# Minibinder mutations at a mixed greasy and charged site on a PIN-family toxin

The target was the putative toxin component, PIN family, of a toxin-antitoxin system from *Owenweeksia hongkongensis*. The site poses a two-part chemical problem. Leucine and phenylalanine side chains form a greasy surface that needs covering, but arginine, lysine, glutamate, serine and asparagine lie around it and need polar or charged partners. An 82-residue minibinder had to satisfy both demands at once. Every structure and every binding outcome described here was computed; none was measured.

Target sequence: MRIVVDTNIWISFIISKKLEAFSNNVRVSSIQLLLSKQMIQEVFSTAVRPKFHSVINNADILLLRFIFSKNGVLIDVNEVVSVCRDPKDDFLLSLALSGKADYLITGDKDLLVLNNISETRIITYSEWLKLNDK

Starting design: GIVPVTVRRPYEDFAVKVAERQGVPYEVKDGVVTLYLDEDEVEEEHNEQVYELLRRLFGPLGLSERQFRVFFSYVVRYLRQF

Here is the predicted structure of the unmutated complex.
């Protein structure tokens, strides 16, 4: 199973203390995390911003590096889709298309209203949990 | 001295990545990876949260305290370079 996880969902996982549980689910389910260099840079640059210093620690950062290193698949995003008003949303869609993702996990309502793009289904983390709760 | 550390499912591919990035001798036999880690290259880690995290993640490997201390140092070094 190939998935793209929105940058904001990664940050939410750390803050809500769900990252380790998600890591275990990814590992035991043989899930491939579709990544790009741009997404990796954005996730880590966001996580180290001063406003997160009291809630995101070095262990959280290291766990994220572990997850990306173990289960990440680096995708060369060679096509840019321009269907959203926010360039970051178009980049997530372009990564999902280039990587042939089965799912794009996001909380962004502008993405969720699309329901899908090509063969990629756009769902919330809650919906993801229901699909993988077995 | 050299401390052999045996790594099995689900971490064998990760162990190979750690060894190859850092030039560590290793062998693979029957899907199990043995790393030959140099105890003298251990860097002390003062971050208790990092130590406890990796203790939980690698707990299934059943490493001795000596083995884990050496393995932990190499894993942290690898991840910081990622």
């Amino acid at each position: 199973m190939r998935i793209v996880v929105d940058t904001n969902i990664w940050i939410s996982f750390i803050i809500s203390k769900k990252l380790e549980a998600f890591s275990n689910n990814v590992r035991v389910s043989s899930i491939q995390l579709l990544l790009s260099k741009q997404m990796i840079q954005e996730v880590f640059s966001t996580a180290v911003r001063p406003k997160f210093h009291s809630v995101i620690n070095n262990a959280d950062i290291l766990l994220l590096r572990f997850i990306f290193s173990k289960n990440g698949v680096l995708i060369d995003v060679n096509e840019v889709v321009s269907v959203c008003r926010d360039p970051k949303d178009d980049f997530l869609l372009s990564l999902a298309l280039s990587g042939k993702a089965d799912y794009l996990i996001t909380g962004d309502k502008d993405l969720l209203v699309l329901n899908n793009i090509s063969e990629t289904r756009i769902i919330t983390y809650s919906e993801w949990l229901k699909l993988n709760d077995k | 001295g050299i401390v052999p550390v045996t790594v099995r499912r689900p971490y064998e591919d990760f162990a190979v990545k750690v060894a190859e990035r850092q030039g560590v001798p290793y062998e693979v036999k029957d899907g199990v990876v043995t790393l030959y880690l140099d105890e003298d290259e251990v860097e002390e880690e003062h971050n208790e949260q990092v130590y406890e995290l990796l203790r939980r993640l690698f707990g299934p490997l059943g490493l001795s305290e000596r083995q884990f201390r050496v393995f932990f140092s190499y894993v942290v070094r690898y991840l910081r370079q990622f």

## The starting interface

On the target, L62, L63 and F66 supplied most of the greasy surface. E20 and R27 lay to one side, N57, N58 and A59 at one end, and R65, F68, S69 and K70 at the other.

The binder met this surface with three helices. From helix 2, V50, L53, L57 and F58 covered the nonpolar residues, while R56 formed a salt bridge with target E20 and Q49 a hydrogen bond with N57. Helix 1 contributed Y11, F14 and K17; helix 3 contributed Y78 and L79. P10 and F82, in loops, completed the contact. This design was the first incumbent.

## Helix 2 and the C-terminal edge

The first mutant, V50->A + L79->I, was a poorer predicted binder than the incumbent, which was kept. V50, on helix 2, had packed against target N58, A59 and L62; A50 only grazed A59 and L62. On helix 3, I79 still covered L62 and F66 but exchanged R65 for S69. Contacts from Y11 to F66, K17 to S69 and Q49 to N57 also disappeared. Alanine's smaller side chain probably left part of the nonpolar surface uncovered.

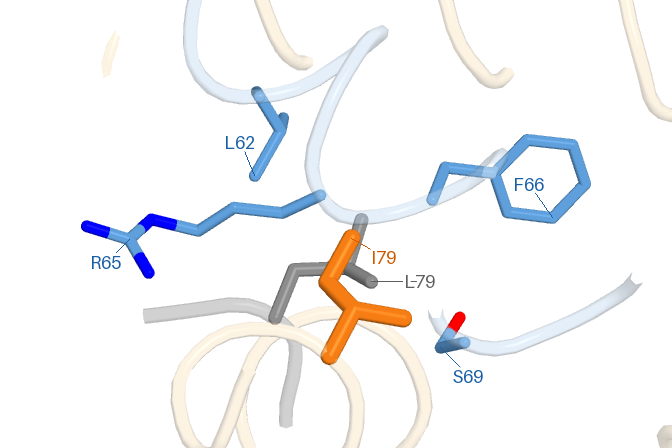
Close-up of L79->I with target L62, R65, F66 and S69; the old side chain is gray, the new one orange and the target's residues blue. Only one of the repeated predictions is pictured each time, with dashes for its possible hydrogen bonds; only those that persist from model to model count as bonds in the text.

L53->A + Y78->H, tested next, was a far poorer predicted binder, and the incumbent stayed. L53 had packed on target A59 and L63 from helix 2, and Y78 had hydrogen-bonded to S69 from helix 3. The prediction settled on no reliable placement for the mutant, so its contacts could not be compared. Loss of leucine's bulk beside A59 and L63 is a likely contributor, though the two mutations were not separated.

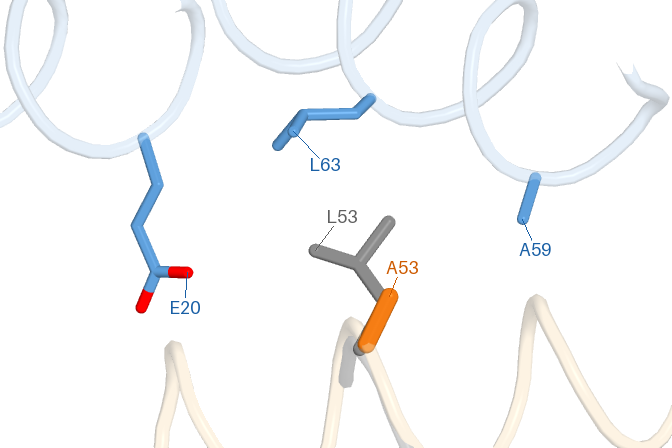
Close-up of L53->A with target E20, A59 and L63.

The mutant R56->L + F82->S was also a far poorer predicted binder and was set aside. R56 had paired with target E20, while F82, near the C-terminus, had packed on R65, F68 and S69 and made a backbone hydrogen bond to R65. Again no dependable pose emerged. Leucine cannot replace arginine's positive charge opposite E20, which may explain part of the loss.

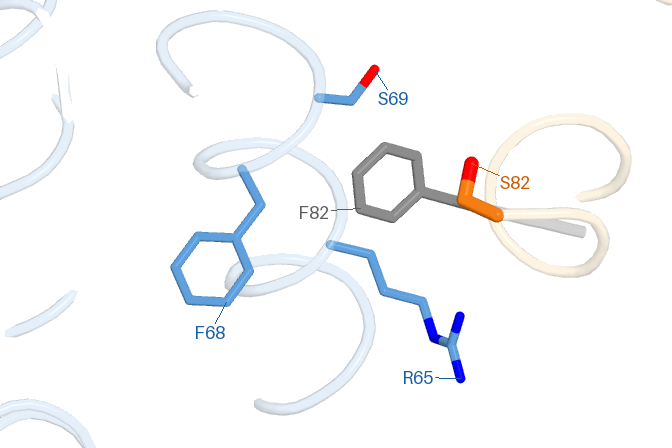
Close-up of F82->S, laid onto the earlier design's pose, with target R65, F68 and S69.

## The start of helix 2, facing N58

N47->E + V50->E was a better predicted binder and became the incumbent. N47, in the loop before helix 2, had made only slight contact with target N58; E47 hydrogen-bonded to it and packed against it. E50 kept V50's contacts with N58, A59 and L62. Elsewhere, L54 gained packing on L62, while F82 lost its packing on R65. The longer, polar E47 probably suited the polar N58, but the pair was tested together.

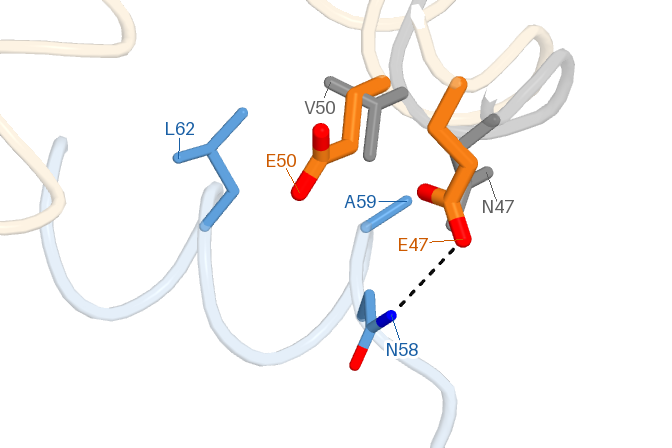
Close-up of N47->E and V50->E with target N58, A59 and L62.

Against this new incumbent, E50->D + L57->E was a far poorer predicted binder and was not carried forward. E50 had packed on N58, A59 and L62, and L57, further along helix 2, on target F66. No trustworthy arrangement was predicted for the mutant. A charged E57 facing the nonpolar F66 is a plausible cause; the shorter D50 may also have mattered.

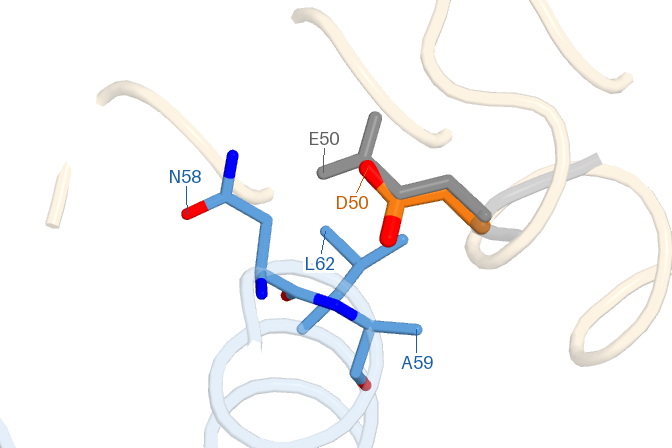
Close-up of E50->D, laid onto the earlier design's pose, with target N58, A59 and L62.

E47->V + E50->I was a poorer predicted binder, leaving the incumbent in place. I50 retained all three contacts with N58, A59 and L62, but V47 made no lasting contact with the target. Y78 gained packing on S69. Valine's side chain cannot hydrogen-bond to N58 as E47 had, which may account for some of the decline.

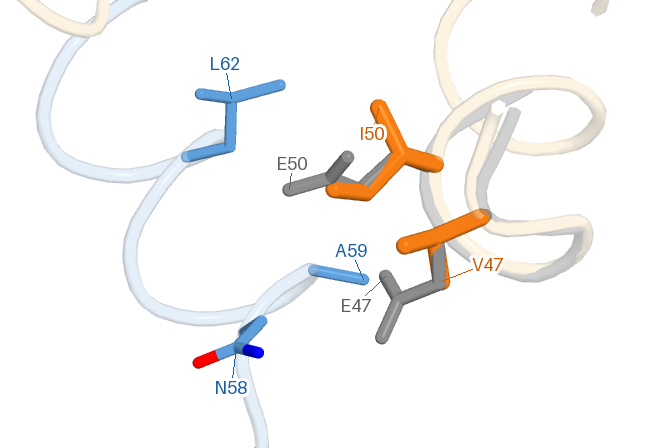
Close-up of E47->V and E50->I with target N58, A59 and L62.

## The flanks around F66, R65 and K70

The mutant L57->A + L79->N was a far poorer predicted binder, and the incumbent was retained. L57 had packed on target F66; L79, on helix 3, had covered L62, R65 and F66. The mutant had no pose firm enough to interpret. Both changes removed nonpolar surface near F66, a likely reason for the loss, although their shares are unknown.

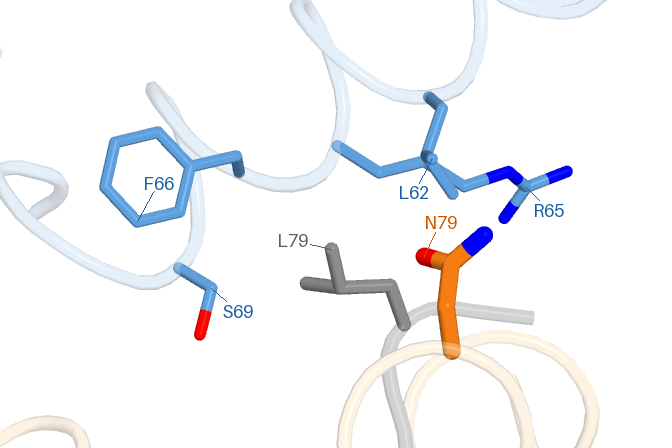
Close-up of L79->N, laid onto the earlier design's pose, with target L62, R65, F66 and S69.

E50->T + F82->L was a poorer predicted binder, so neither mutation was adopted. T50 kept only the L62 contact, losing N58 and A59. L82 preserved the backbone hydrogen bond to R65 but no longer packed on F68 or S69. Y11 gained contact with R27, whereas L54 lost L62. The smaller, polar threonine probably covered A59 and L62 less fully than glutamate's longer chain.

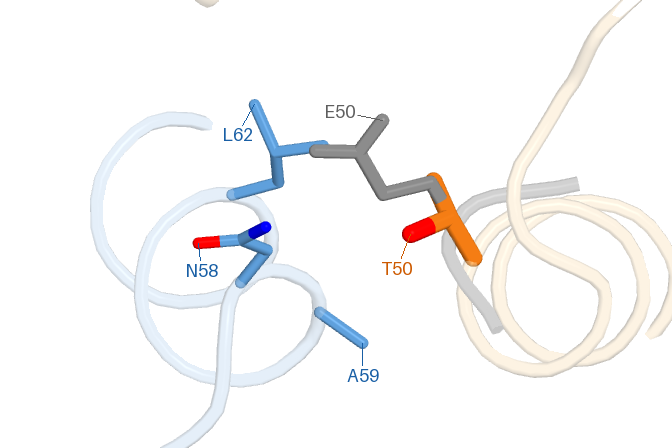
Close-up of E50->T with target N58, A59 and L62.

With Y11->S + Q49->E, the result was a poorer predicted binder, and the incumbent was unchanged. Y11, on helix 1, had packed against target F66 and K70; S11 held no stable contact. E49 preserved the hydrogen bond to N57 at the start of helix 2, but Y78 lost its bond to S69. The absence of tyrosine's aromatic ring over F66 and K70 offers a reasonable explanation.

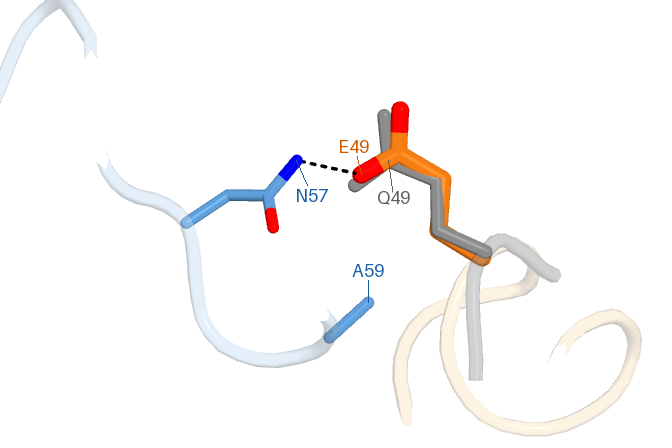
Close-up of Q49->E with target N57 and A59.

P10->D + Q22->M was a better predicted binder and replaced the incumbent. D10, in the loop before helix 1, gave up P10's packing on target R27 but kept the backbone hydrogen bond to K70. Residue 22, on helix 1, had no steady target contact before or after mutation. Y11 gained R27, F14 gained K70 and F82 gained R65. A negative charge near R27 and K70 is probably favorable, though Q22->M was not ruled out as a contributor.

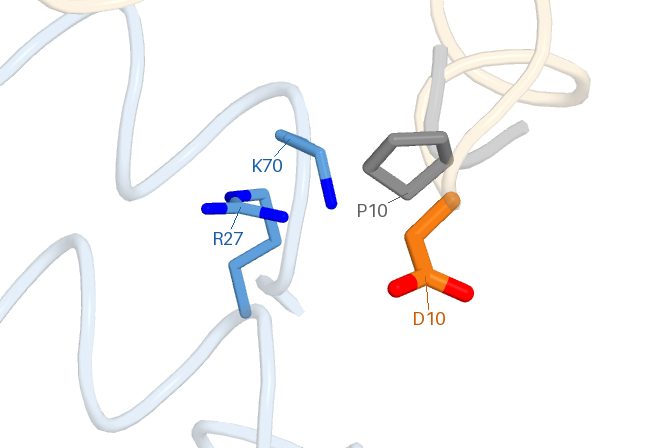
Close-up of P10->D with target R27 and K70.

## Both ends of the site, N58 and S69

E47->H + F82->D was about as good a predicted binder as the new incumbent, which remained in place. H47 lost the hydrogen bond and packing with target N58. D82 lost F82's backbone bond to R65 and its packing on F68 and S69, keeping only a glancing contact with R65. E50 also lost N58, while L79 gained a backbone hydrogen bond to R65. These contacts do not clearly explain why so little changed overall.

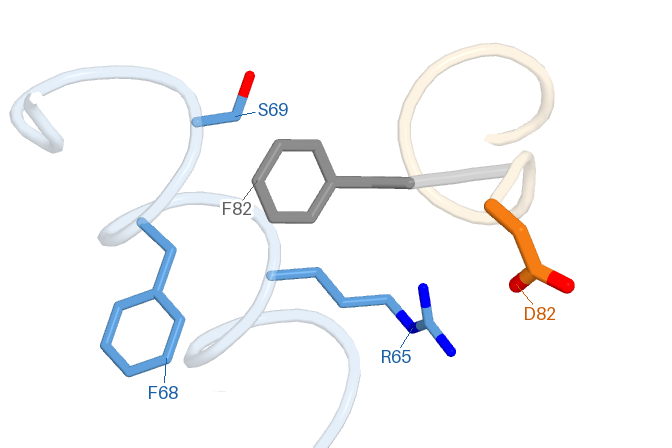
Close-up of F82->D with target R65, F68 and S69.

Then came E50->R + Y78->E, a far poorer predicted binder that was not retained. E50 had covered N58, A59 and L62, and Y78 had hydrogen-bonded to S69. The mutant's placement was too uncertain to trace either contact. Glutamate lacks tyrosine's aromatic ring, and R50 reversed the charge at its position; either could have contributed.

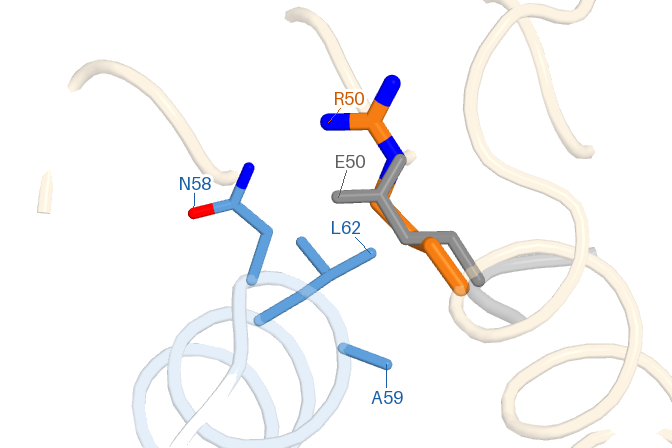
Close-up of E50->R with target N58, A59 and L62.

The double mutant E47->N + E50->V, which restored the starting residues at both positions, was a predicted binder on a par with the incumbent and was not adopted. N47 made only marginal contact with N58, and V50 kept A59 and L62 but not N58. L54 lost L62, while L79 gained a backbone bond to R65. Valine's nonpolar side chain probably still suited A59 and L62. In this context, the two glutamates showed no clear advantage.

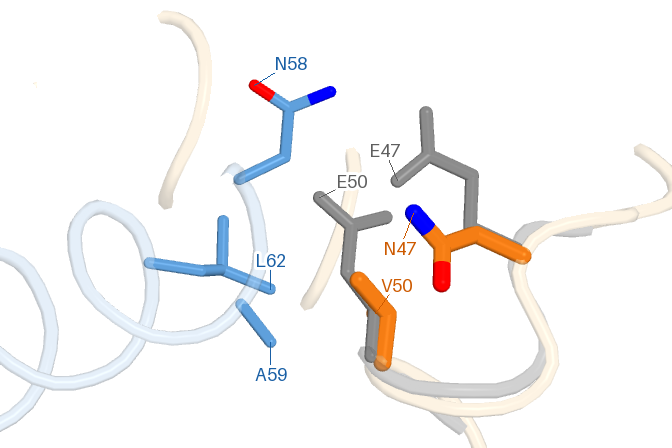
Close-up of E47->N and E50->V with target N58, A59 and L62.

D10->P + L79->D was a far poorer predicted binder, and the incumbent was kept. D10 had offered its backbone bond to target K70, and L79 had packed on L62, R65 and F66. No convincing pose was found. Because P10 had been present in earlier, well-placed designs, suspicion falls more on the charged D79 against L62 and F66, although this pair did not isolate it.

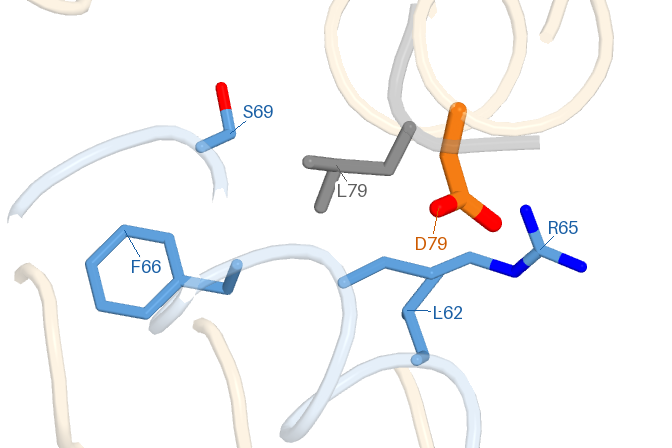
Close-up of L79->D, laid onto the earlier design's pose, with target L62, R65, F66 and S69.

E47->A + Y78->P was likewise a far poorer predicted binder and went no further. Neither A47 nor P78 kept a stable target contact, ending the bonds to N58 and S69. Q49 lost N57, and E50 lost N58 and A59. Proline commonly disrupts helices, so P78 may have disturbed helix 3 as well as removing tyrosine's side chain.

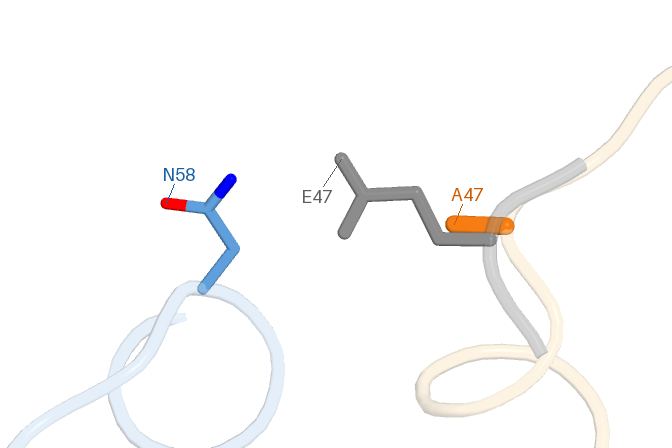
Close-up of E47->A with target N58.

## Helix 2 over L62, L63 and F66

L54->E + F82->L was a far poorer predicted binder, leaving the incumbent standing. L54 had packed on target L62 from helix 2, whereas E54 scarcely met it. L82 kept its backbone bond to R65 but lost the packing on R65, F68 and S69. L53 gained L62, without an overall benefit. A negative charge facing L62 was probably costly.

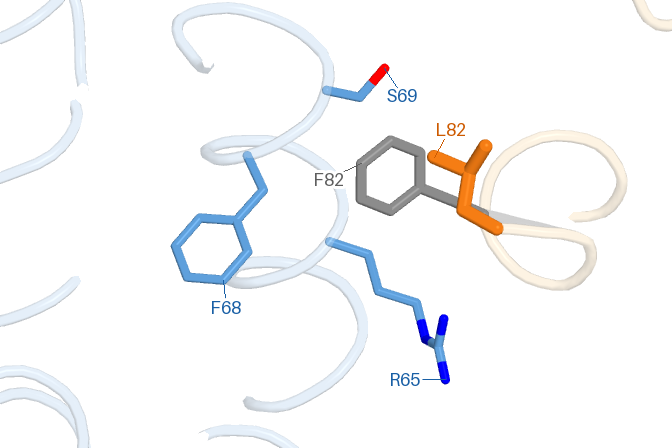
Close-up of F82->L with target R65, F68 and S69.

Another pair containing the same helix 2 mutation, F14->H + L54->E, was again a far poorer predicted binder and was rejected. F14, on helix 1, had packed on target F66 and K70, and L54 on L62. The model gave no secure pose. Histidine is smaller and more polar than phenylalanine, so weaker cover over F66 may have added to the problem at L62.

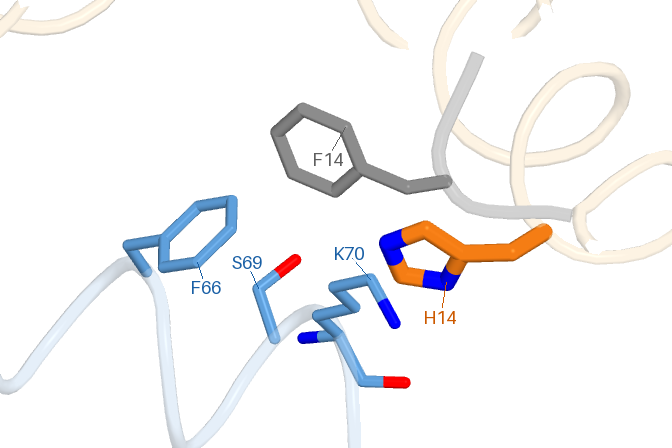
Close-up of F14->H, laid onto the earlier design's pose, with target F66, S69 and K70.

R56->H + F58->E was a far poorer predicted binder too, and the incumbent remained. R56 had formed the salt bridge to target E20, while F58 had packed on F66. Neither interaction could be followed in a reliable pose. Histidine is a weaker source of positive charge than arginine, and E58 placed a charge near nonpolar F66; both changes could plausibly have hurt.

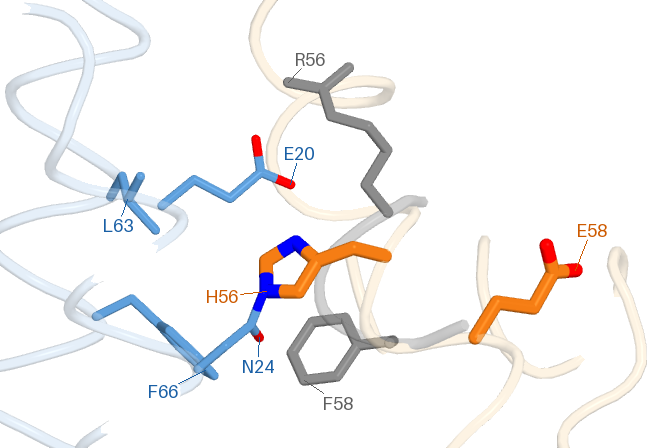
Close-up of R56->H and F58->E with target E20, N24, L63 and F66.

L57->M + F58->L was a better predicted binder and became the incumbent. M57 retained L57's packing on target L63 and F66 and added E20; L58 maintained F58's contact with F66. F14 gained S69. In exchange, E47 lost both contacts with N58, and E50 lost its packing there. Both new side chains remained nonpolar, which probably suited L63 and F66, but their effects were not separated.

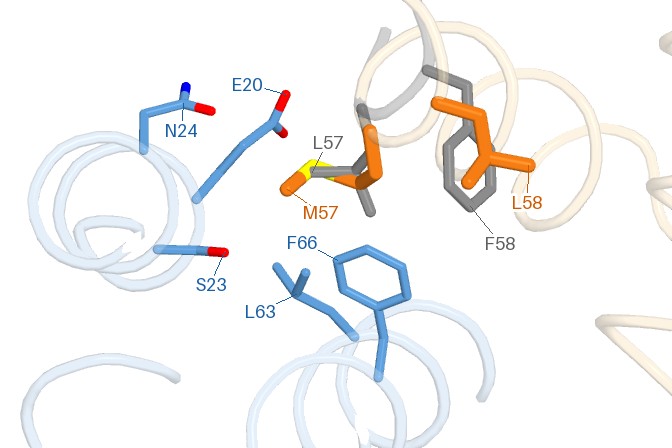
Close-up of L57->M and F58->L with target E20, S23, N24, L63 and F66.

## The best design

That last mutant was the best design overall, a far better predicted binder than the start. It carried P10->D + Q22->M + N47->E + V50->E + L57->M + F58->L.

Best design: GIVPVTVRRDYEDFAVKVAERMGVPYEVKDGVVTLYLDEDEVEEEHEEQEYELLRRMLGPLGLSERQFRVFFSYVVRYLRQF

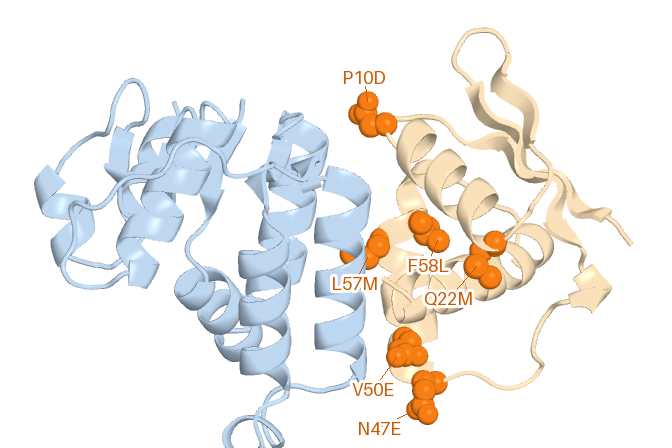
The whole final complex, with the target pale blue, the binder pale orange and the side chains that differ from the start shown as orange spheres.

## What this target wants from a binder

The predictions favor a nonpolar helix 2 over target A59, L62, L63 and F66. Positions 53, 54, 57 and 58 carry much of this surface. Leucine served at 53 and 54, methionine at 57 and leucine at 58. Pairs that placed glutamate at 54, 57 or 58, or alanine at 53 or 57, fared far worse. At 79, leucine was favored; isoleucine appeared in a poorer pair, and asparagine and aspartate in far poorer ones.

Polar partners matter around that core. Arginine at 56 is favored opposite E20, since both pairs that removed it did far worse. Tyrosine at 78 is favored near S69, because every pair replacing it also lost heavily. Aromatic residues at 11 and 14 are favored near F66 and K70, with aspartate at 10 a promising neighbor to R27 and K70. Each of these lessons rests on paired mutations, so individual contributions remain uncertain.

Positions 47, 50 and 82 call for more caution. Glutamates at 47 and 50 arrived in a better pair, yet restoring asparagine and valine later made little difference, and the best design no longer touched N58 through either glutamate. F82 covers R65, F68 and S69, but a pair containing aspartate there held level. The predictions therefore favor protecting the nonpolar core, the E20 salt bridge and the S69 contact before refining these edges.